# Minibinder mutations against an ArnR1-like winged helix-turn-helix protein

The target was an ArnR1-like winged helix-turn-helix domain-containing protein from Candidatus Thorarchaeota.

Target sequence: MDFILQPSVWGILMELKWGDRFERDLIEKIPQEGIAFDEIRDRLLELGLVYRFRGGQNSPYLCLTDKGQLLMDRLIQAQDILDSDDSI

Starting binder: GPSIAEVFAALKEMLRGVKRNESEEELRRKAEELVRFARANGEEDYTEEEALEIARQFRRNAQ

Co-folded model of the target and the binder:
């Protein structure tokens, strides 16, 4: 859980929740400081949260697995609860 | 023609049925199918190795 909640990792997963993305577009949206994008991507692959199409010069492309989609659905719901005045 | 994103979305749908116990032979046949589709839709330099790599990812992540 701690890994997923890091701002750069959360940002990548939020982007992927709303659509598949080229890695080059995701790299532009994360801070230059902190965990390197390649490390984040490799951990997401290891956790089974993303698929990676193509590689090398052919513009790698990421999308959420079913597990990744379910995880983000639940986390967004939890965040909505925290942001809501209605706790029921 | 379809965009690059649309092509990859279609490849994802072609891979949804891959099971954890698929053999390498079955994955290679799937990879050939992916290559034919991708090349027919504008990704002319898509390779069987790239297709096999993603098919293995789907197998690894299958229920």
């Amino acid at each position: 859980m701690d890994f997923i909640l890091q701002p750069s990792v959360w940002g990548i997963l939020m982007e992927l929740k709303w659509g598949d993305r080229f890695e080059r577009d995701l790299i532009e949206k994360i801070p230059q400081e902190g965990i390197a994008f390649d490390e984040i991507r490799d951990r997401l692959l290891e956790l089974g949260l993303v698929y990676r199409f193509r590689g090398g010069q052919n513009s790698p492309y990421l999308c959420l697995t079913d597990k990744g989609q379910l995880l983000m659905d639940r986390l967004i719901q939890a965040q909505d609860i925290l942001d809501s005045d209605d706790s029921i | 023609g379809p965009s690059i994103a649309e092509v990859f979305a279609a490849l994802k749908e072609m891979l949804r049925g891959v099971k954890r116990n698929e053999s390498e032979e079955e994955l290679r046949r799937k990879a050939e199918e992916l290559v034919r589709f991708a090349r027919a839709n504008g990704e002319e330099d898509y390779t069987e190795e790239e297709a096999l790599e993603i098919a293995r990812q789907f197998r690894r992540n299958a229920q």

All structures and effects on binding here were computational predictions, not measurements.

Mutant 1. Applied to the starting binder, phenylalanine 8 to leucine with glutamate 43 to histidine was predicted to be detrimental to binding. Phe8, in helix 1, had rested against target Phe53 and Tyr61, while loop residue Glu43 had no stable partner. The mutant could not be placed reliably, and the lost aromatic ring was the likelier cause.

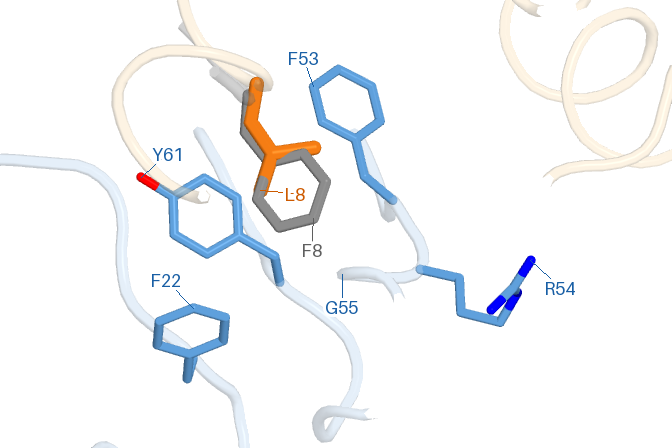
Phenylalanine 8 to leucine near target Phe53 and Tyr61, with the old side chain gray, the new one orange and target residues blue. The close-ups each come from a single predicted structure, whose polar contacts are dashed; the text follows the consensus of the predictions, so the two can differ.

Mutant 2. The variant carrying glutamate 43 to tyrosine and tyrosine 46 to glutamine was modelled as binding more weakly. Both positions lay in a binder loop, and only Tyr46 had grazed the target, at Phe53 and Arg54. No dependable pose emerged, and such sparse contacts did not explain the loss.

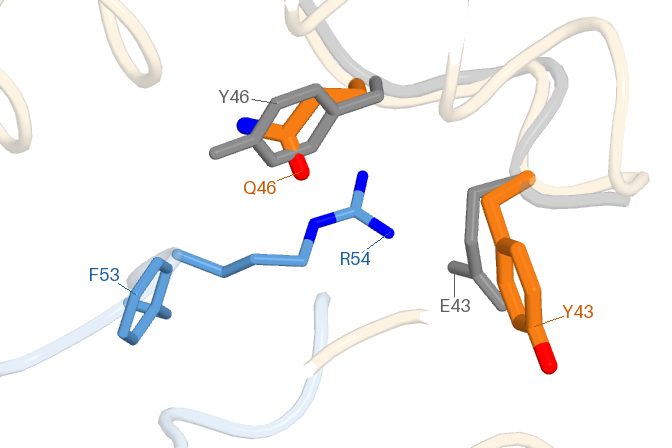
Tyrosine 46 to glutamine and glutamate 43 to tyrosine, overlaid on the parent's pose beside target Phe53 and Arg54.

Mutant 3. Tyrosine 46 to lysine with asparagine 61 to serine made the binder much less sticky in the prediction. Asn61, in helix 3, had lightly touched target Gly48, Tyr51 and Thr65. The mutant's placement was uncertain, but lysine may have brought an unwelcome positive charge near target Arg54.

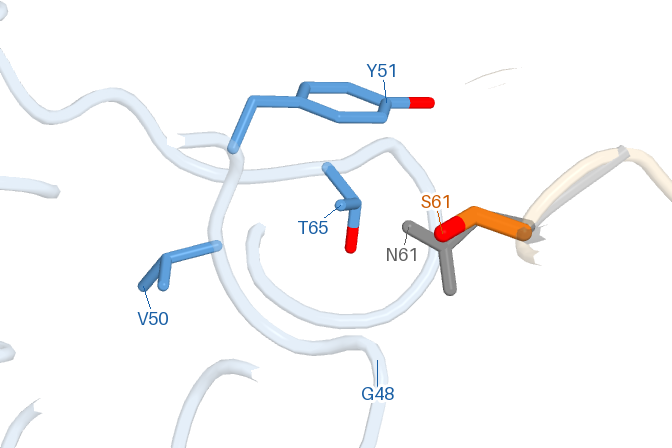
Asparagine 61 to serine, overlaid on the parent's pose near target Gly48, Tyr51 and Thr65.

Mutant 4. Aspartate 45 to glutamate with glutamine 57 to glycine gave a compromised binder in the model. Loop residue Asp45 had only brushed target Asn58, whereas Gln57 in helix 3 had lain against target Tyr51 and hydrogen-bonded to the Arg52 backbone. Glycine can do neither with a side chain and tends to destabilize helices, which may explain the lack of a reliable pose.

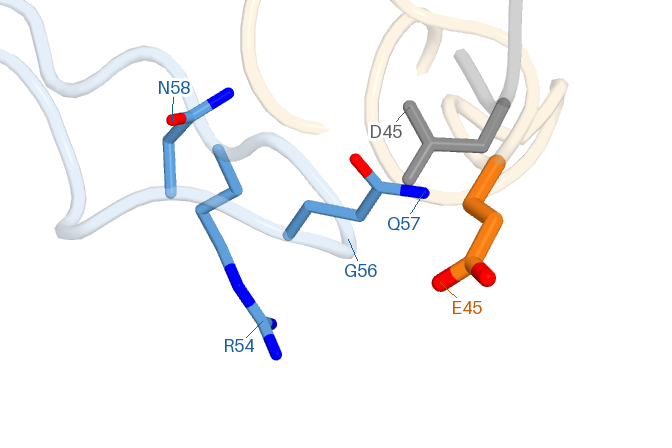
Aspartate 45 to glutamate near target Arg54, Gln57 and Asn58.

Mutant 5. With isoleucine 4 to glutamate and aspartate 45 to glutamine, the predicted interaction was strongly favoured. Ile4, early in helix 1, had contacted only target Phe22. Glu4 kept that contact and reached the target's Gly56–Asn58 loop, hydrogen-bonding to the backbone of Gln57 and Asn58 and to the Asn58 side chain. Carboxylates suit exposed loop amides, and Gln45 had no lasting contact, so Glu4 probably mattered more, although it was not tested alone. Elsewhere, binder Glu53 gained a salt bridge to target Arg54, and binder Arg16 lost one to target Asp66. This mutant became the parent.

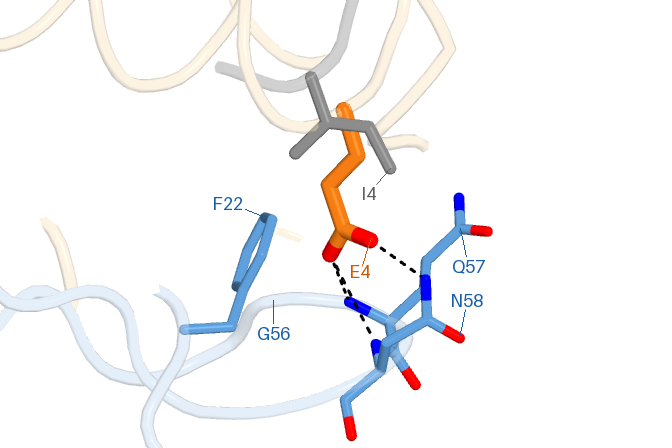
Isoleucine 4 to glutamate beside target Phe22, Gly56, Gln57 and Asn58.

Mutant 6. Applied alone, phenylalanine 8 to leucine was predicted to be highly detrimental. The parent's ring had sat against target Phe53, Gly56 and Tyr61, and with leucine the model found no convincing pose. This aromatic patch apparently needed a broad, flat partner, and hydrophobicity alone was not enough.

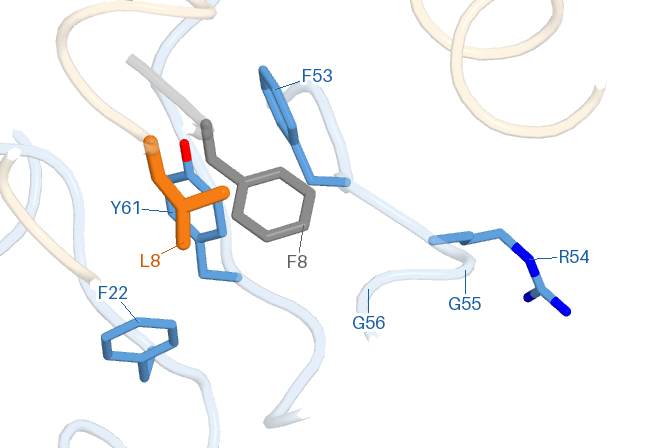
Phenylalanine 8 to leucine near target Phe53, Gly56 and Tyr61.

Mutant 7. The isoleucine 54 to valine variant was computed to bind more strongly. In helix 3, Ile54 had touched target Tyr51 and Phe53, whereas Val54 touched only Phe53. Losing a contact did not explain the gain, though the smaller side chain may have let the helix settle more comfortably. Val54 was carried forward.

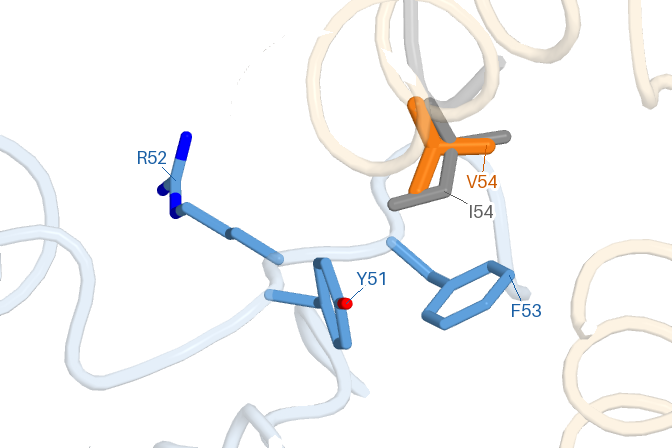
Isoleucine 54 to valine beside target Tyr51 and Phe53.

Mutant 8. Leucine 15 to lysine with tyrosine 46 to histidine left the binder far less sticky in the model. Leu15 in helix 1 had leaned on target Phe53, and Tyr46 on target Gly55. The mutant had no trustworthy pose. A charge at the hydrophobic contact was a plausible cause, but every mutant lacking Tyr46 had also fared worse.

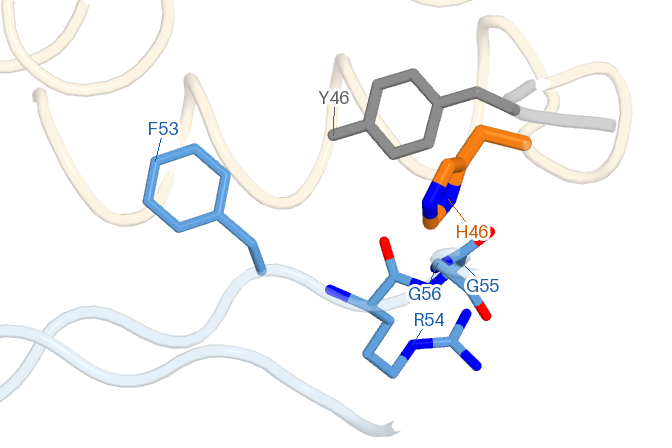
Tyrosine 46 to histidine, overlaid on the parent's pose near target Phe53, Arg54 and Gly55.

Mutant 9. Leucine 11 to methionine with glutamate 53 to leucine behaved as a poorer binder in the prediction. Met11, in helix 1, preserved the contact with target Phe53. In helix 3, Leu53 could not replace the glutamate's salt bridge to target Arg54 and hardly reached it, which probably accounted for the decline.

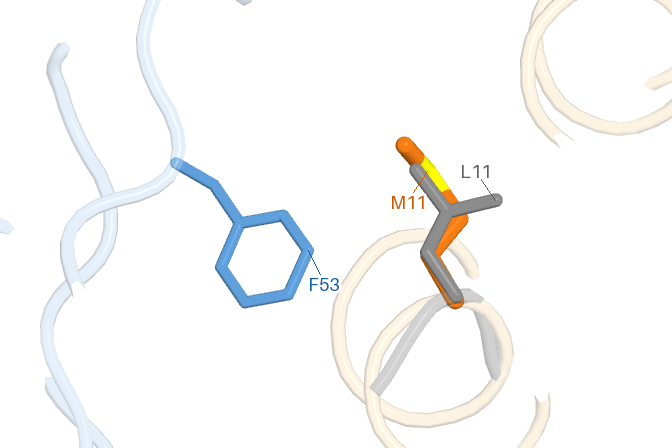
Leucine 11 to methionine against target Phe53.

Mutant 10. With glutamate 50 to serine, the modelled interaction was disfavoured. Glu50 in helix 3 had lain along target Arg54 and Gly55, which serine only skimmed. The mutation also removed a negative charge near the arginine, a likely source of attraction.

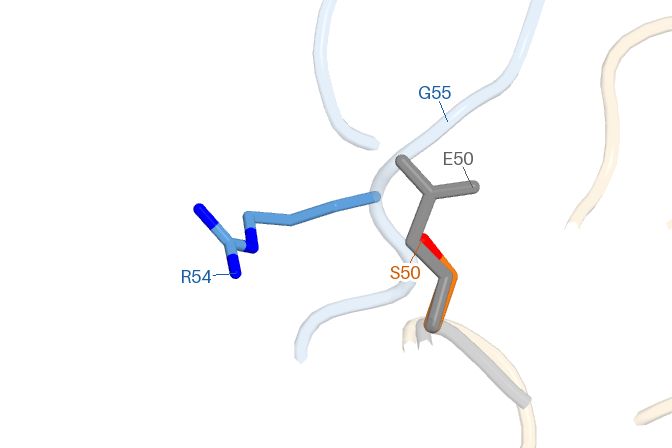
Glutamate 50 to serine near target Arg54 and Gly55.

Mutant 11. Phenylalanine 8 to tyrosine with glutamate 43 to methionine was predicted to be beneficial for binding. Tyr8 kept an aromatic ring against target Phe53 and Tyr61, also met Phe22, and added a hydrogen bond to the Gly56 backbone. Met43 settled on target Gly56, where glutamate had made only glancing contact. Binder Ala5 also gained target Tyr61 and Glu50 formed a salt bridge with target Arg54, while Glu4 left target Phe22. Either mutation could have helped, and both passed into the new parent.

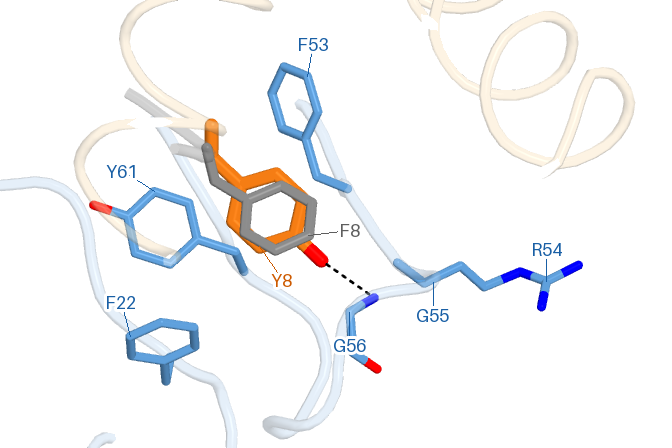
Phenylalanine 8 to tyrosine among target Phe22, Phe53, Gly56 and Tyr61.

Mutant 12. The variant with leucine 11 to methionine and alanine 40 to glutamate was computed to bind about as well as the parent. Met11 again met target Phe53, and position 40 in helix 2 had no persistent target contact with either side chain. This tolerance supported the inference that Leu53 had caused the loss in mutant 9. Neither mutation was kept.

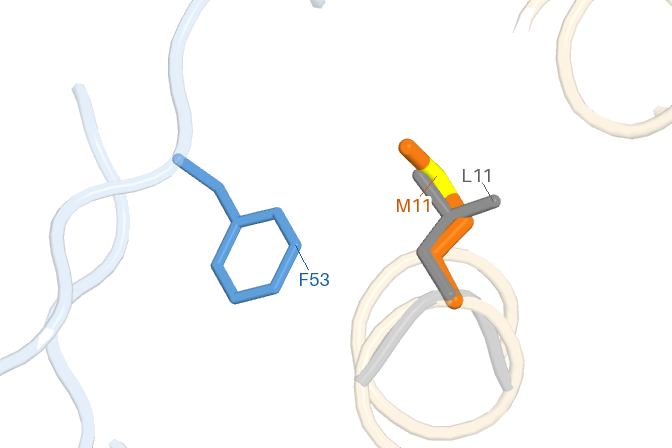
Leucine 11 to methionine beside target Phe53.

Mutant 13. Glutamate 4 to tyrosine with leucine 15 to methionine sharply reduced predicted stickiness. Tyr4 touched target Phe22 and Asn58 but made none of the glutamate's backbone hydrogen bonds, and Met15 lost hold of target Phe53. Binder Tyr8 also lost its bond to target Gly56. Both the loop attachment and the hydrophobic contact suffered, so neither mutation could be singled out.

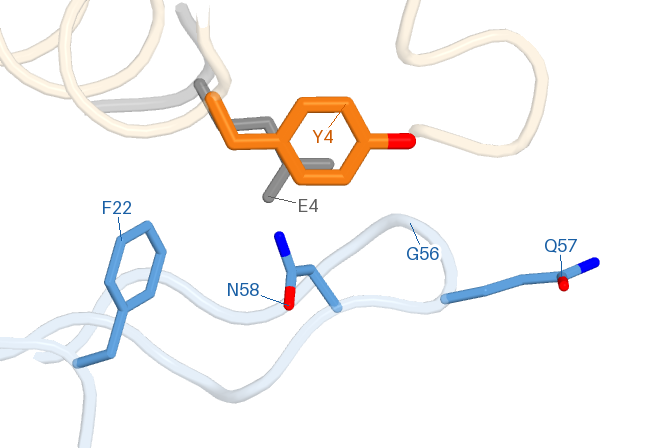
Glutamate 4 to tyrosine near target Phe22, Gln57 and Asn58.

Mutant 14. Methionine 43 to serine with asparagine 61 to methionine gave a severely compromised binder in the model. Ser43 gave up target Gly56 and only grazed Asn58. Met61 kept target Tyr51 but lost Gly48 and Thr65, a partly polar site that may have suited asparagine better. The binder shifted, and Glu4 traded its backbone hydrogen bonds for a salt bridge to target Arg24, apparently a poor exchange.

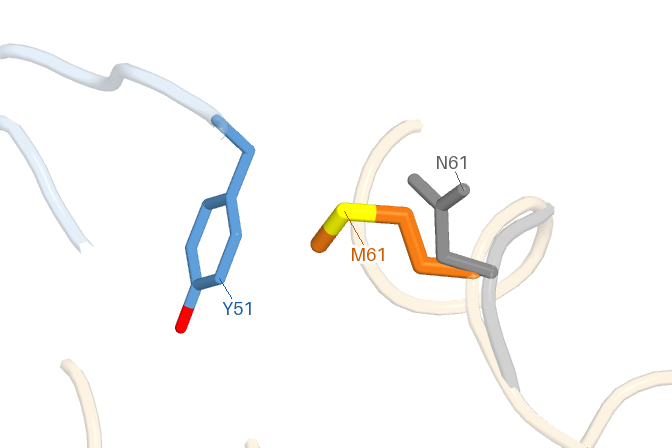
Asparagine 61 to methionine near target Tyr51, with the parent overlaid on the mutant's pose.

Mutant 15. With valine 54 to isoleucine and glutamine 57 to lysine, the predicted interaction was strongly disfavoured. No reliable pose was found. Isoleucine reversed an earlier gain, and lysine removed the amide that had hydrogen-bonded to the backbone of target Arg52. Both may have disturbed the fit of helix 3 along that strand.

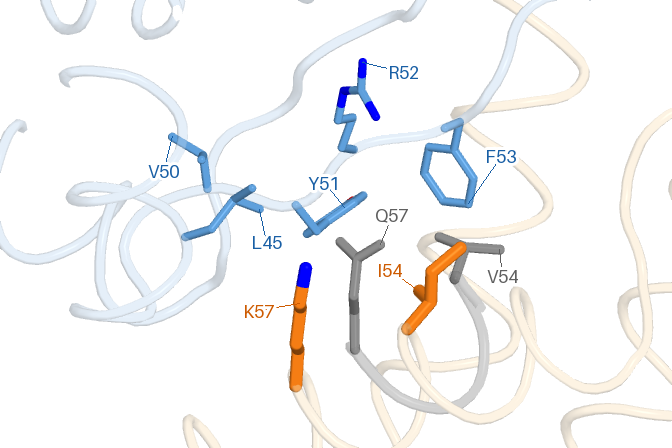
Glutamine 57 to lysine and valine 54 to isoleucine beside target Tyr51, Arg52 and Phe53.

Mutant 16. Applied together, glutamate 50 to aspartate and glutamate 53 to aspartate were predicted to be roughly neutral. Asp53 retained a salt bridge with target Arg54, while Asp50 lost its bridge and most of its contact. Beside the serine and leucine results, this suggested that negative charge mattered more here than side-chain length. The parent was retained.

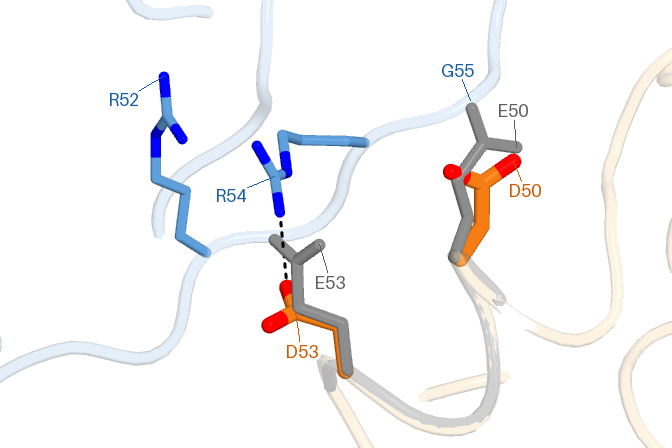
Glutamate 50 to aspartate and glutamate 53 to aspartate near target Arg54 and Gly55.

Mutant 17. The variant with glutamate 4 to aspartate and glutamate 50 to arginine was modelled as binding far more weakly. The binder moved, leaving Asp4 without the loop hydrogen bonds and close to the like charge of target Asp66. Arg50 had no stable contact. Shorter reach at position 4 and repulsion from target Arg54 could each have contributed.

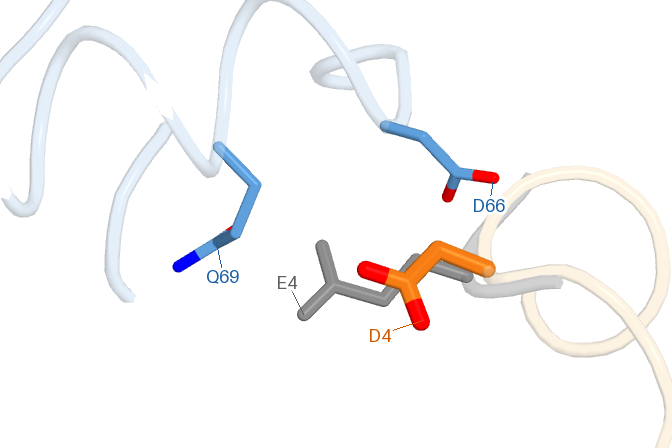
Glutamate 4 to aspartate near target Asp66 and Gln69, with the parent overlaid on the mutant's pose.

Mutant 11 was the best design overall, with a confidently modelled interface and far better predicted binding than the start. It carried Glu4, Tyr8, Met43, Gln45 and Val54.

Final binder: GPSEAEVYAALKEMLRGVKRNESEEELRRKAEELVRFARANGMEQYTEEEALEVARQFRRNAQ

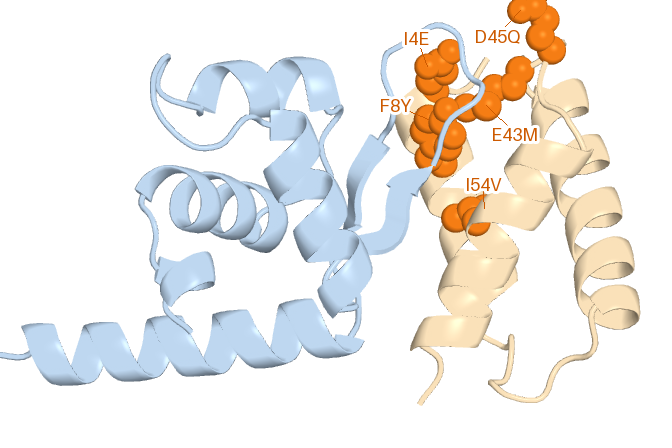
The final complex, with the target pale blue, the binder pale orange and side chains that differ from the start as orange spheres.

The predictions favoured a hydrophobic face centred on target Phe53. It needed an aromatic ring at binder position 8, with tyrosine also reaching the target's Gly56 backbone, and it preferred valine to isoleucine at 54. Leucine or methionine served at 11, with Leu15 and Phe58 completing the face.

Around it, the favoured designs had Glu4 bonding to the backbone of target Gln57 and Asn58, and acidic residues at 50 and 53 facing target Arg54. They also kept Gln57 on the target's Arg52 backbone, Asn61 by target Tyr51 and Thr65, and Met43 and Tyr46 over the target's loop glycines. Binder Lys12 paired with target Asp20 but was never varied.

The clearest changes to avoid were leucine at 8 and serine at 50. Replacing Glu4, Leu15, Tyr46, Gln57 or Asn61, or removing the charge at 53, also went with weaker predicted binding, though only in paired mutations.